A binder for this site faces a problem of mixed chemistry. The target, a Transposase Tn5 dimerisation domain-containing protein from Planctomycetota, presents aromatic and aliphatic side chains on a helix, next to a more polar turn. Covering the greasy surface releases water, but any polar group buried along with it needs a new hydrogen-bond partner. All structures and effects on binding described here are inferred by computation, and none has been observed experimentally.

The target sequence is MFCIIAWRVFWLTMVNRTSPNTSAEAVFTETEIAILNHLSGESEQPAAKNVAHYLLVVAQLGGYLNRKNDGPPGNTVLWRGLARLTDIHLGFNLARDVGN

The starting design, an 82-residue helical minibinder, is NNNEAEAAAEEAANAELIRKFRRLMEKVMRAVERGDREEAMRAIEEMEEAVRKSKASKELREALFEFAEGFYDHIMEVFESN

Here is the predicted structure of the unmutated complex.
């Protein structure tokens, strides 16, 4: 279980470095994208629907401050953000299964 | 023009390889959860083959091949430690 999130961070970081403009749906599910749109306060149709955009949203979920002089997000904040996204996704699924 | 068409084709190939890696990572994770070492190893071999066949950019192909090799080593350790 621990290794799954770490390897997803590693993979996402490499994709972002080499192909940042790739459509986000190549790396995130539709549900994950919807969650990230909601948490960032954006509509479901943001100006950029690519890996770079959503990886930044994940980092912010993990505590990345995105200040003007900050470098790109590190693996720790990405790991934290992905873990939180996974928990939120699970809660979404549980609410649908249990709810009305 | 030709340069724009070549860039678009490469972007499409990049996305295709990335999607395939996502699906194969999920397959590996499921195989590990089931304790099925052969299925996990076969899925990682598919990652490497996907890189070899892909028209994705050189940078992406190199990065994903290295990823697959490290992932293989790690998954081997998971099965051997338990």
């Amino acid at each position: 279980m621990f290794c799954i999130i770490a390897w997803r961070v590693f993979w996402l970081t490499m994709v972002n470095r080499t192909s940042p403009n790739t459509s986000a749906e190549a790396v995130f599910t539709e549900t994950e994208i919807a969650i990230l749109n909601h948490l960032s306060g954006e509509s479901e149709q943001p100006a950029a629907k690519n890996v770079a955009h959503y990886l930044l949203v994940v980092a912010q979920l993990g505590g990345y401050l995105n200040r003007k002089n900050d470098g790109p997000p590190g693996n720790t904040v990405l790991w934290r953000g992905l873990a939180r996204l996974t928990d939120i996704h699970l809660g979404f699924n549980l609410a649908r299964d249990v709810g009305n | 023009n030709n340069n724009e068409a070549e860039a678009a084709a490469e972007e499409a190939a990049n996305a295709e390889l990335i999607r395939k890696f996502r699906r194969l990572m999920e397959k590996v994770m499921r195989a590990v959860e089931r304790g099925d070492r052969e299925e996990a190893m076969r899925a990682i071999e598919e990652m490497e083959e996907a890189v070899r066949k892909s028209k994705a950019s050189k940078e992406l192909r190199e990065a994903l091949f290295e990823f697959a090799e490290g992932f293989y080593d790690h998954i081997m350790e998971v099965f051997e430690s338990n």

The binder meets the target through its first and third helices. On helix 1, Ile18, Phe21, Arg22 and Met25 gather around target Trp11, while Arg19 forms a salt bridge with target Glu25. On helix 3, Phe67, Phe71 and His74 lie against target Trp7. Every swap below is made in the binder, and each variant is compared with the parent sequence, meaning the best design up to that point.

The first variant is Ala15Val+Met29Gln+Leu64Asn. On helix 1, Ala15 grazes target Thr22 and Ala26, and Met29 rests on target Ile4; on helix 3, Leu64 only brushes target Trp11 and Met14. The variant ranks higher and becomes the parent sequence. Val15 and Gln29 keep much the same contacts, whereas Asn64 gains a hydrogen bond to target Trp11. Binder Phe71 also reaches target Ile4, and binder Leu60 eases off target Thr18. Satisfying the indole NH of tryptophan with an amide is a plausible benefit, although no single swap can take the credit.

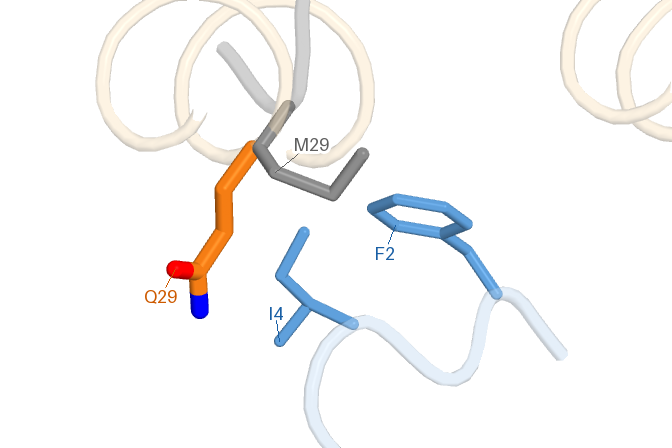
Met29Gln beside target Phe2 and Ile4, with the old side chain in gray, the new one in orange and target residues in blue. Throughout, dashed lines are the polar contacts of just the one model drawn; the description keeps to bonds found in a majority of the models.

Asn64Trp replaces the amide that hydrogen-bonds to target Trp11. The modelled interaction gets much weaker. Trp64 hardly touches that residue, and binder Phe71 loses target Ile4. A bulky indole cannot accept a hydrogen bond as the amide does, so the position appears to value a compact polar partner over extra hydrophobic surface.

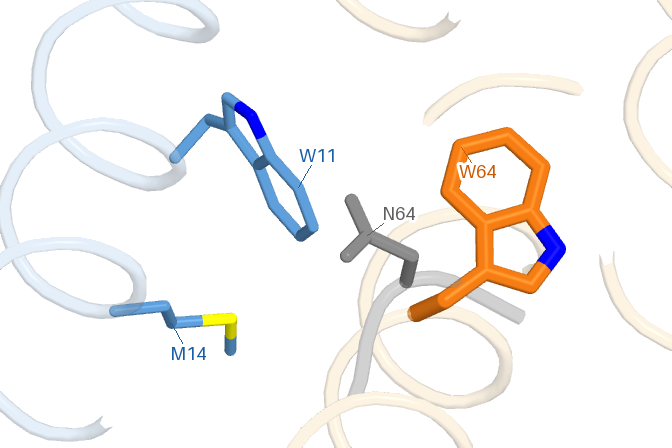
Asn64Trp with target Trp11 and Met14.

Arg22, on helix 1, lies against target Trp11 and Val27 and donates a hydrogen bond to the backbone of target Glu25. Arg22Tyr is predicted to diminish binding sharply. Tyrosine keeps both packing partners and adds target Arg8, but the backbone bond disappears. Arginine probably fits because it combines a flexible stem with a charged tip that can reach exposed carbonyls, which a rigid ring cannot reproduce.

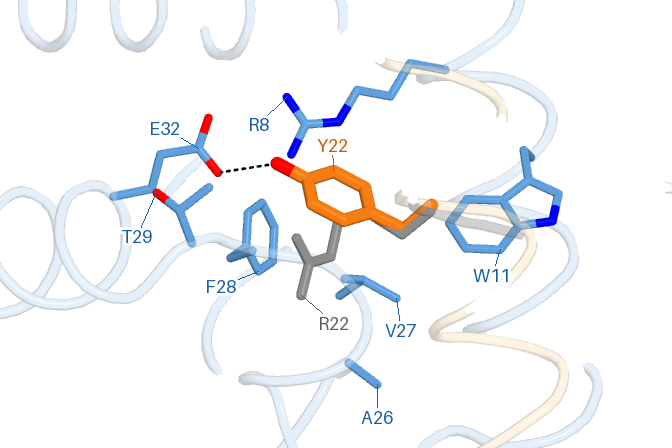
Arg22Tyr among target Arg8, Trp11, Ala26, Val27 and their neighbours.

Phe71Leu shrinks a helix 3 side chain that contacts target Phe2, Ile4 and Trp7. The ranking is essentially unchanged, and phenylalanine stays. Leucine holds on to Phe2 and Trp7 but gives up Ile4, while binder Val28 settles against target Phe2. An aromatic ring seems dispensable here when another hydrophobic group takes its place.

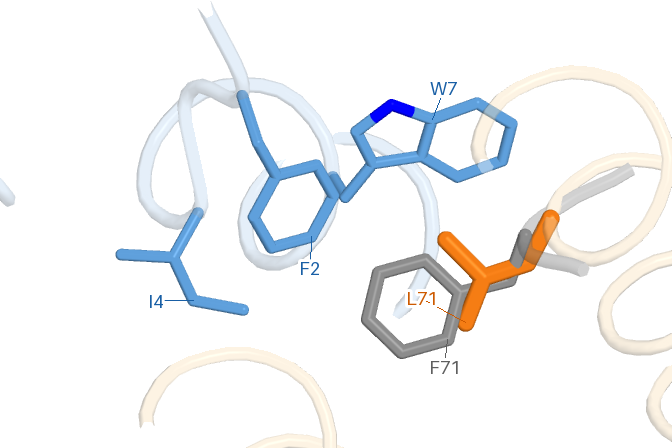
Phe71Leu with target Phe2, Ile4 and Trp7.

The adjacent Gly70 has no side chain and makes only glancing contact with target Trp7. With Gly70Met the modelled interaction gets stronger, and the swap enters the parent sequence. Methionine lies across target Trp7 and Phe10, and binder Met25 also meets Trp7. Some contacts lapse, including the bond from binder Arg22 to the target Glu25 backbone, which is therefore not the whole of that arginine's value. The gain likely comes from filling vacant space beside aromatic rings, perhaps helped by methionine's greater helix propensity.

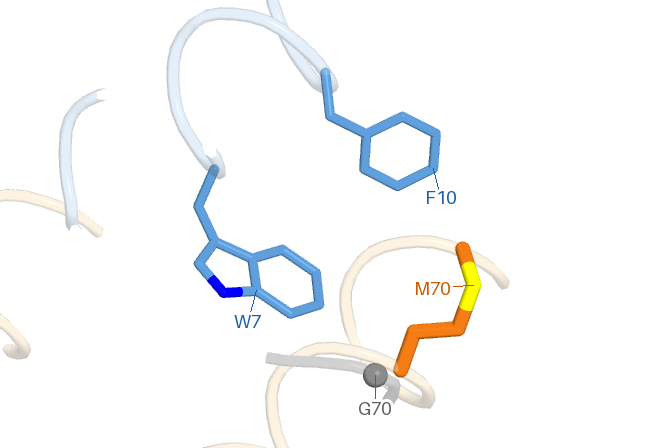
Gly70Met with target Trp7 and Phe10.

Ile18Leu moves a methyl branch in the helix 1 residue that touches target Trp11, Val15, Thr22 and Ala26. This variant ranks higher and is carried forward. Leucine trades target Thr22 for Val27, and binder Val15 now packs against target Ala26, although binder Arg22 loses a hydrogen bond to the Ala26 backbone. Because the two isomers are equally large, shape is the probable explanation: branching farther from the backbone appears to suit this hydrophobic hollow.

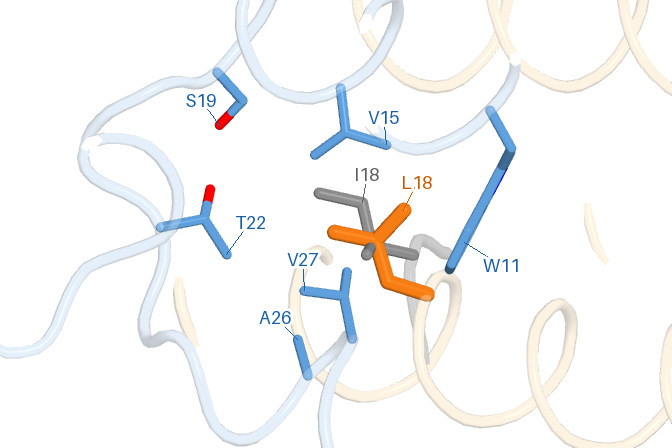
Ile18Leu with target Trp11, Val15, Ser19, Thr22, Ala26 and Val27.

Val28Ile lengthens a helix 1 residue that just reaches target Phe2. Predicted binding stays about level, so valine is retained. Ile28 makes no lasting target contact, though binder Leu18 picks up target Thr22. The added carbon apparently finds nothing on the target to cover.

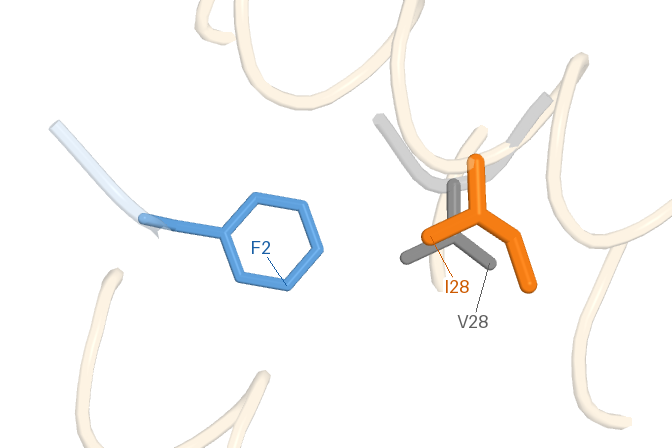
Val28Ile near target Phe2.

Glu11Lys reverses a charge early in helix 1, where glutamate skims target Asn21, Thr22 and Ser23. The variant ranks alongside the parent sequence and is not adopted. Lysine has no steady partner on the target. This edge of the interface is probably too exposed to water for the sign of the charge to matter much.

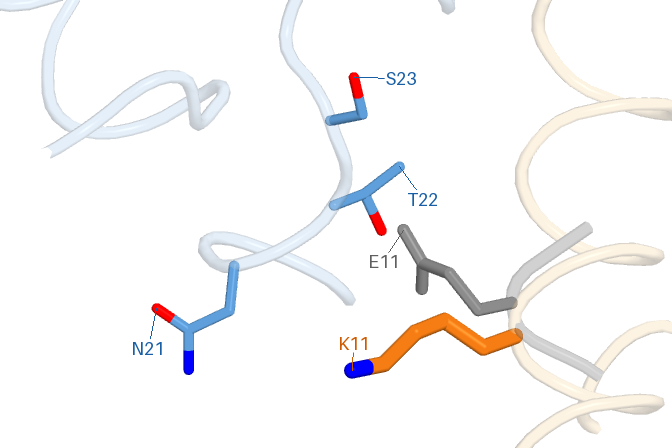
Glu11Lys near target Asn21, Thr22 and Ser23.

In Glu49Arg+Asn64Leu+Phe71Met, the original Glu49 sits on helix 2 without stable target contact, Asn64 hydrogen-bonds to target Trp11, and Phe71 covers target Phe2 and Trp7. Together the swaps are predicted to diminish binding. Arg49 remains unengaged, Met71 keeps the same partners, and Leu64 leans on target Met14 instead of bonding to Trp11. The lost hydrogen bond is the likeliest cause, in agreement with Asn64Trp, but this combination does not isolate it.

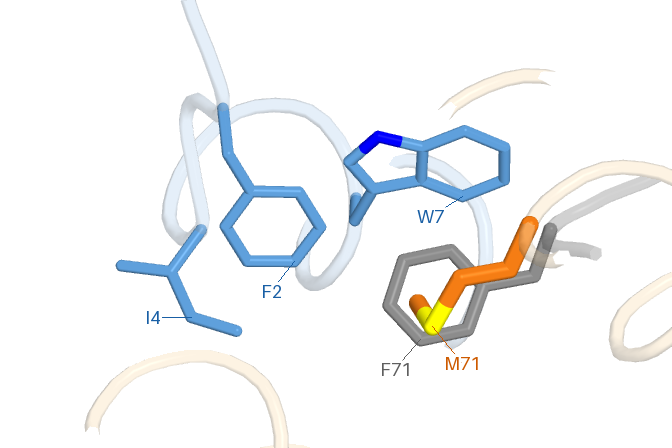
Phe71Met with target Phe2, Ile4 and Trp7.

Met25Val shortens a helix 1 side chain that spans target Ile4, Arg8 and Trp11. The modelled interaction gets weaker. Valine retains only Ile4. Methionine's long, unbranched chain presumably threads between successive turns of the target helix, which a short, branched residue cannot do.

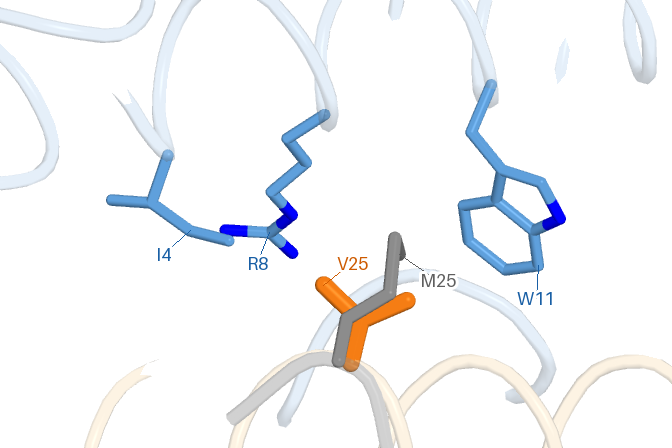
Met25Val with target Ile4, Arg8 and Trp11.

Leu60Val+Phe71Met+His74Gln alters helix 3, where Leu60 lightly touches target Thr18 and Ser19, and both Phe71 and His74 contact target Phe2 and Trp7. The combination ranks lower. Val60 remains marginal, Met71 keeps Trp7, and Gln74 forms a hydrogen bond to Trp7. However, binder residues 29, 71, 74 and 75 all let go of target Phe2, and binder Met70 leaves Trp7 as binder Val28 and Ile75 move onto it. The new bond may be too little to repay the uncovering of Phe2, though the blame cannot be assigned to one swap.

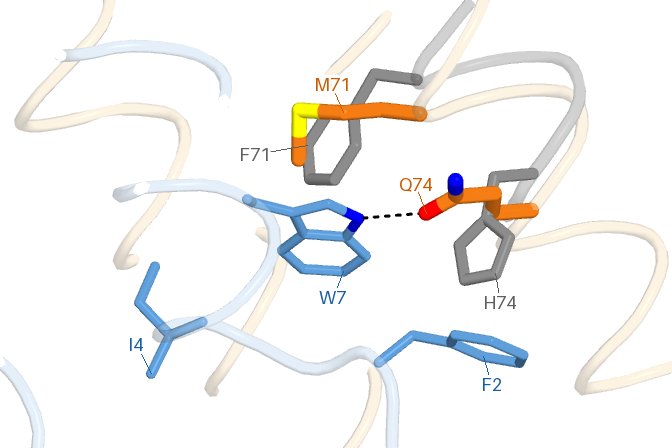
His74Gln and Phe71Met with target Phe2, Ile4 and Trp7.

His74Tyr puts a larger ring in place of the imidazole that rests on target Phe2 and Trp7. The predicted interaction is little altered, and histidine remains. Tyrosine preserves that packing and hydrogen-bonds to the backbone of target Met1 and Cys3, while binder Phe71 slips off Phe2. Bonds to an exposed chain end may be worth little more than the bonds to water they replace.

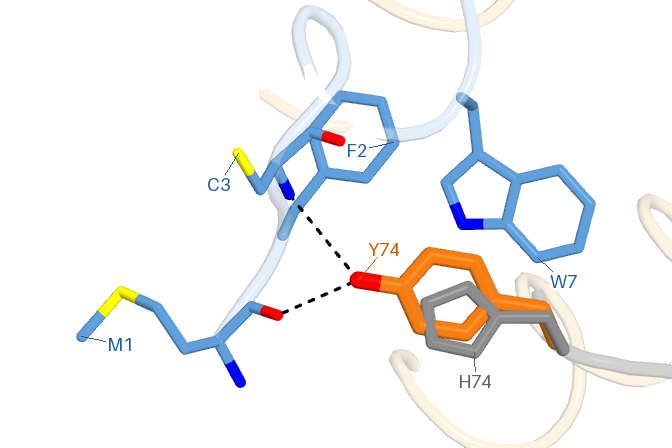
His74Tyr with target Met1, Phe2, Cys3 and Trp7.

Leu18Tyr+Phe21Thr+Phe67Trp changes the neighbourhood of target Trp11, which all three original residues touch. Leu18 also meets target Val15, Ala26 and Val27, and Phe67 meets target Trp7 and Phe10. This variant ranks far lower. The prediction settles on no reliable binding arrangement, so new contacts cannot be described. Enlarging two central side chains while shrinking a third may simply spoil the fit.

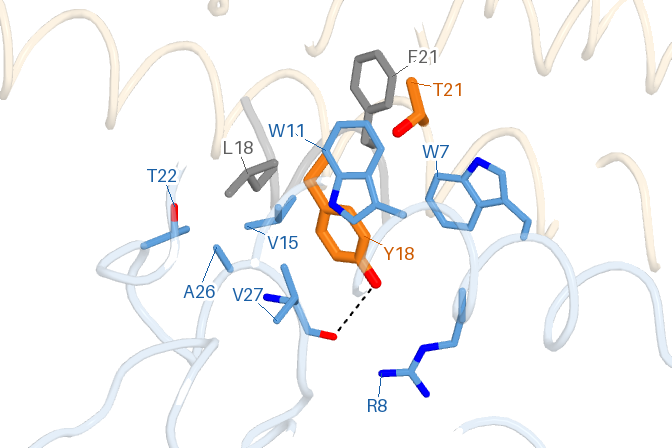
Leu18Tyr and Phe21Thr in the region of target Trp7, Trp11, Val15, Ala26 and Val27.

Phe21Thr+Met25Ile+His74Pro replaces the ring against target Trp11, the chain across target Ile4, Arg8 and Trp11, and the imidazole on target Phe2 and Trp7. A large drop in predicted binding follows. Thr21 and Ile25 touch only Trp11, and Pro74 only Phe2. Binder Gln29 and Val32 also lose target Phe2, and binder Phe67 loses target Phe10. Proline lacks the backbone NH that a helix needs and may distort helix 3, but reduced coverage at positions 21 and 25 could contribute as well.

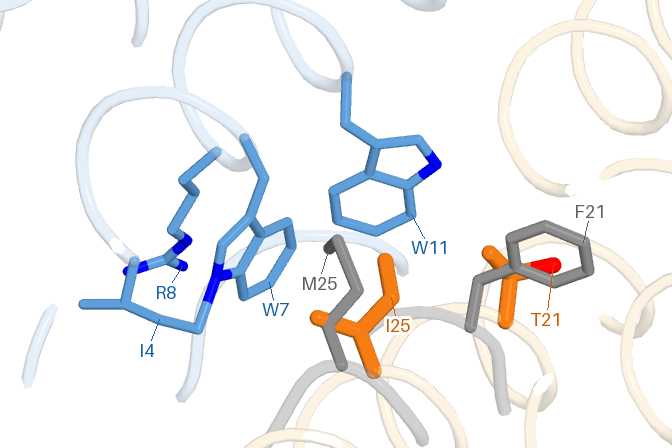
Met25Ile and Phe21Thr with target Ile4, Trp7, Arg8 and Trp11.

Glu11Lys+Leu18Phe+Met25Phe lies wholly on helix 1. Glu11 skirts the target's polar turn, Leu18 nestles among target Trp11, Val15, Ala26 and Val27, and Met25 bridges target Ile4, Arg8 and Trp11. The modelled interaction weakens. Lys11 again finds no partner, Phe18 exchanges Ala26 and Val27 for target Ser19 and Thr22, and Phe25 exchanges Ile4 for target Trp7. Binder Arg22 also loses target Trp11. Since Glu11Lys alone is neutral, one or both rings are probably too bulky for their places.

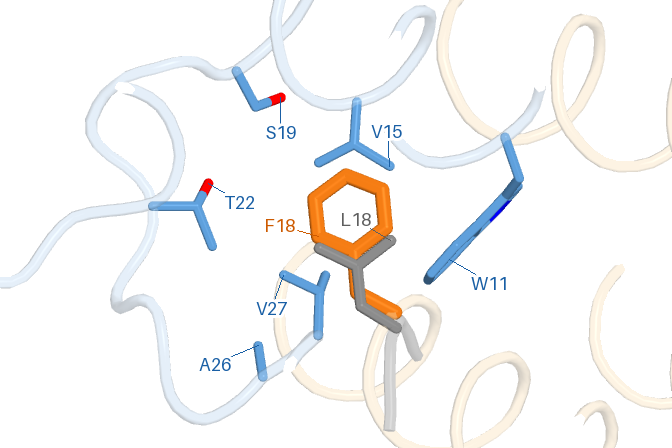
Leu18Phe with target Trp11, Val15, Ser19, Thr22, Ala26 and Val27.

Arg19Asn+Glu59Gln+Phe67Tyr involves the salt bridge from Arg19 to target Glu25, the faint contact of Glu59 with target Thr18, and the packing of Phe67 on target Trp7, Phe10 and Trp11. The ranking hardly moves, and the parent sequence stands. Asn19 bonds to the Glu25 backbone instead, and Gln59 has no persistent contact. Tyr67 keeps the aromatic packing and adds a hydrogen bond to the Trp7 backbone. Either each swap is tolerated, or gains and losses cancel.

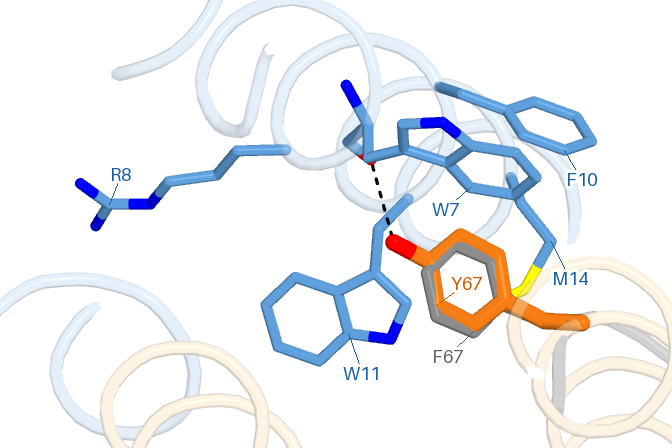
Phe67Tyr with target Trp7, Arg8, Phe10, Trp11 and Met14.

Leu18Trp puts an indole where leucine contacts target Trp11, Val15, Ala26 and Val27. It is predicted to diminish binding greatly. Tryptophan keeps Trp11 and Val15 but turns toward target Met14, Ser19 and Thr22, abandoning Ala26 and Val27. Binder Val15 also loses target Ala26, and the salt bridge from binder Arg19 breaks. The ring seems too large for the hollow and probably pushes helix 1 away from it, a reading consistent with the variants carrying Phe18 or Tyr18.

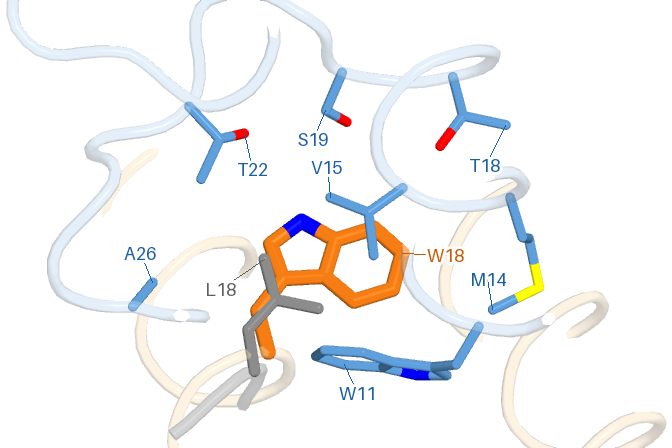
Leu18Trp with target Trp11, Met14, Val15, Thr18, Ser19, Thr22 and Ala26.

The best design overall carries Ala15Val+Ile18Leu+Met29Gln+Leu64Asn+Gly70Met. It ranks far higher than the starting design, and its interface is predicted with confidence.

Its sequence is NNNEAEAAAEEAANVELLRKFRRLMEKVQRAVERGDREEAMRAIEEMEEAVRKSKASKELREANFEFAEMFYDHIMEVFESN

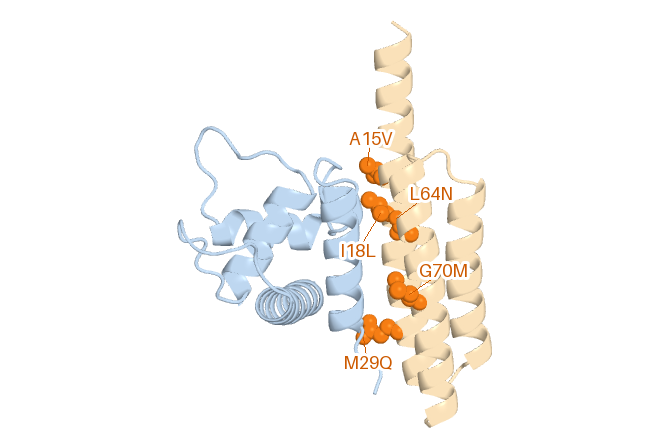
The whole final complex, with the target in pale blue, the binder in pale orange and the side chains that differ from the start as orange spheres.

For this target, the predictions favor a close-fitting hydrophobic surface around Trp7 and Trp11, with a few well-placed polar groups. On binder helix 1, they favor leucine at 18 to reach target Ala26 and Val27, arginine at 22, and a long, flexible methionine at 25, with Phe21 retained against target Trp11. On helix 3, they favor asparagine at 64 to hydrogen-bond to that tryptophan, a phenylalanine-sized ring at 67, and methionine at 70 to cover target Trp7 and Phe10. Binder positions 71 and 74 accept leucine and tyrosine respectively, both of which keep target Phe2 and Trp7 covered, while peripheral positions 11 and 28 show little preference among the residues tried.

The predictions disfavor aromatic bulk at binder position 18, tyrosine at 22, a short branched residue at 25, and large hydrophobic replacements for Asn64. Threonine at 21 and proline at 74 also warrant caution, although both appear only in combination with other swaps.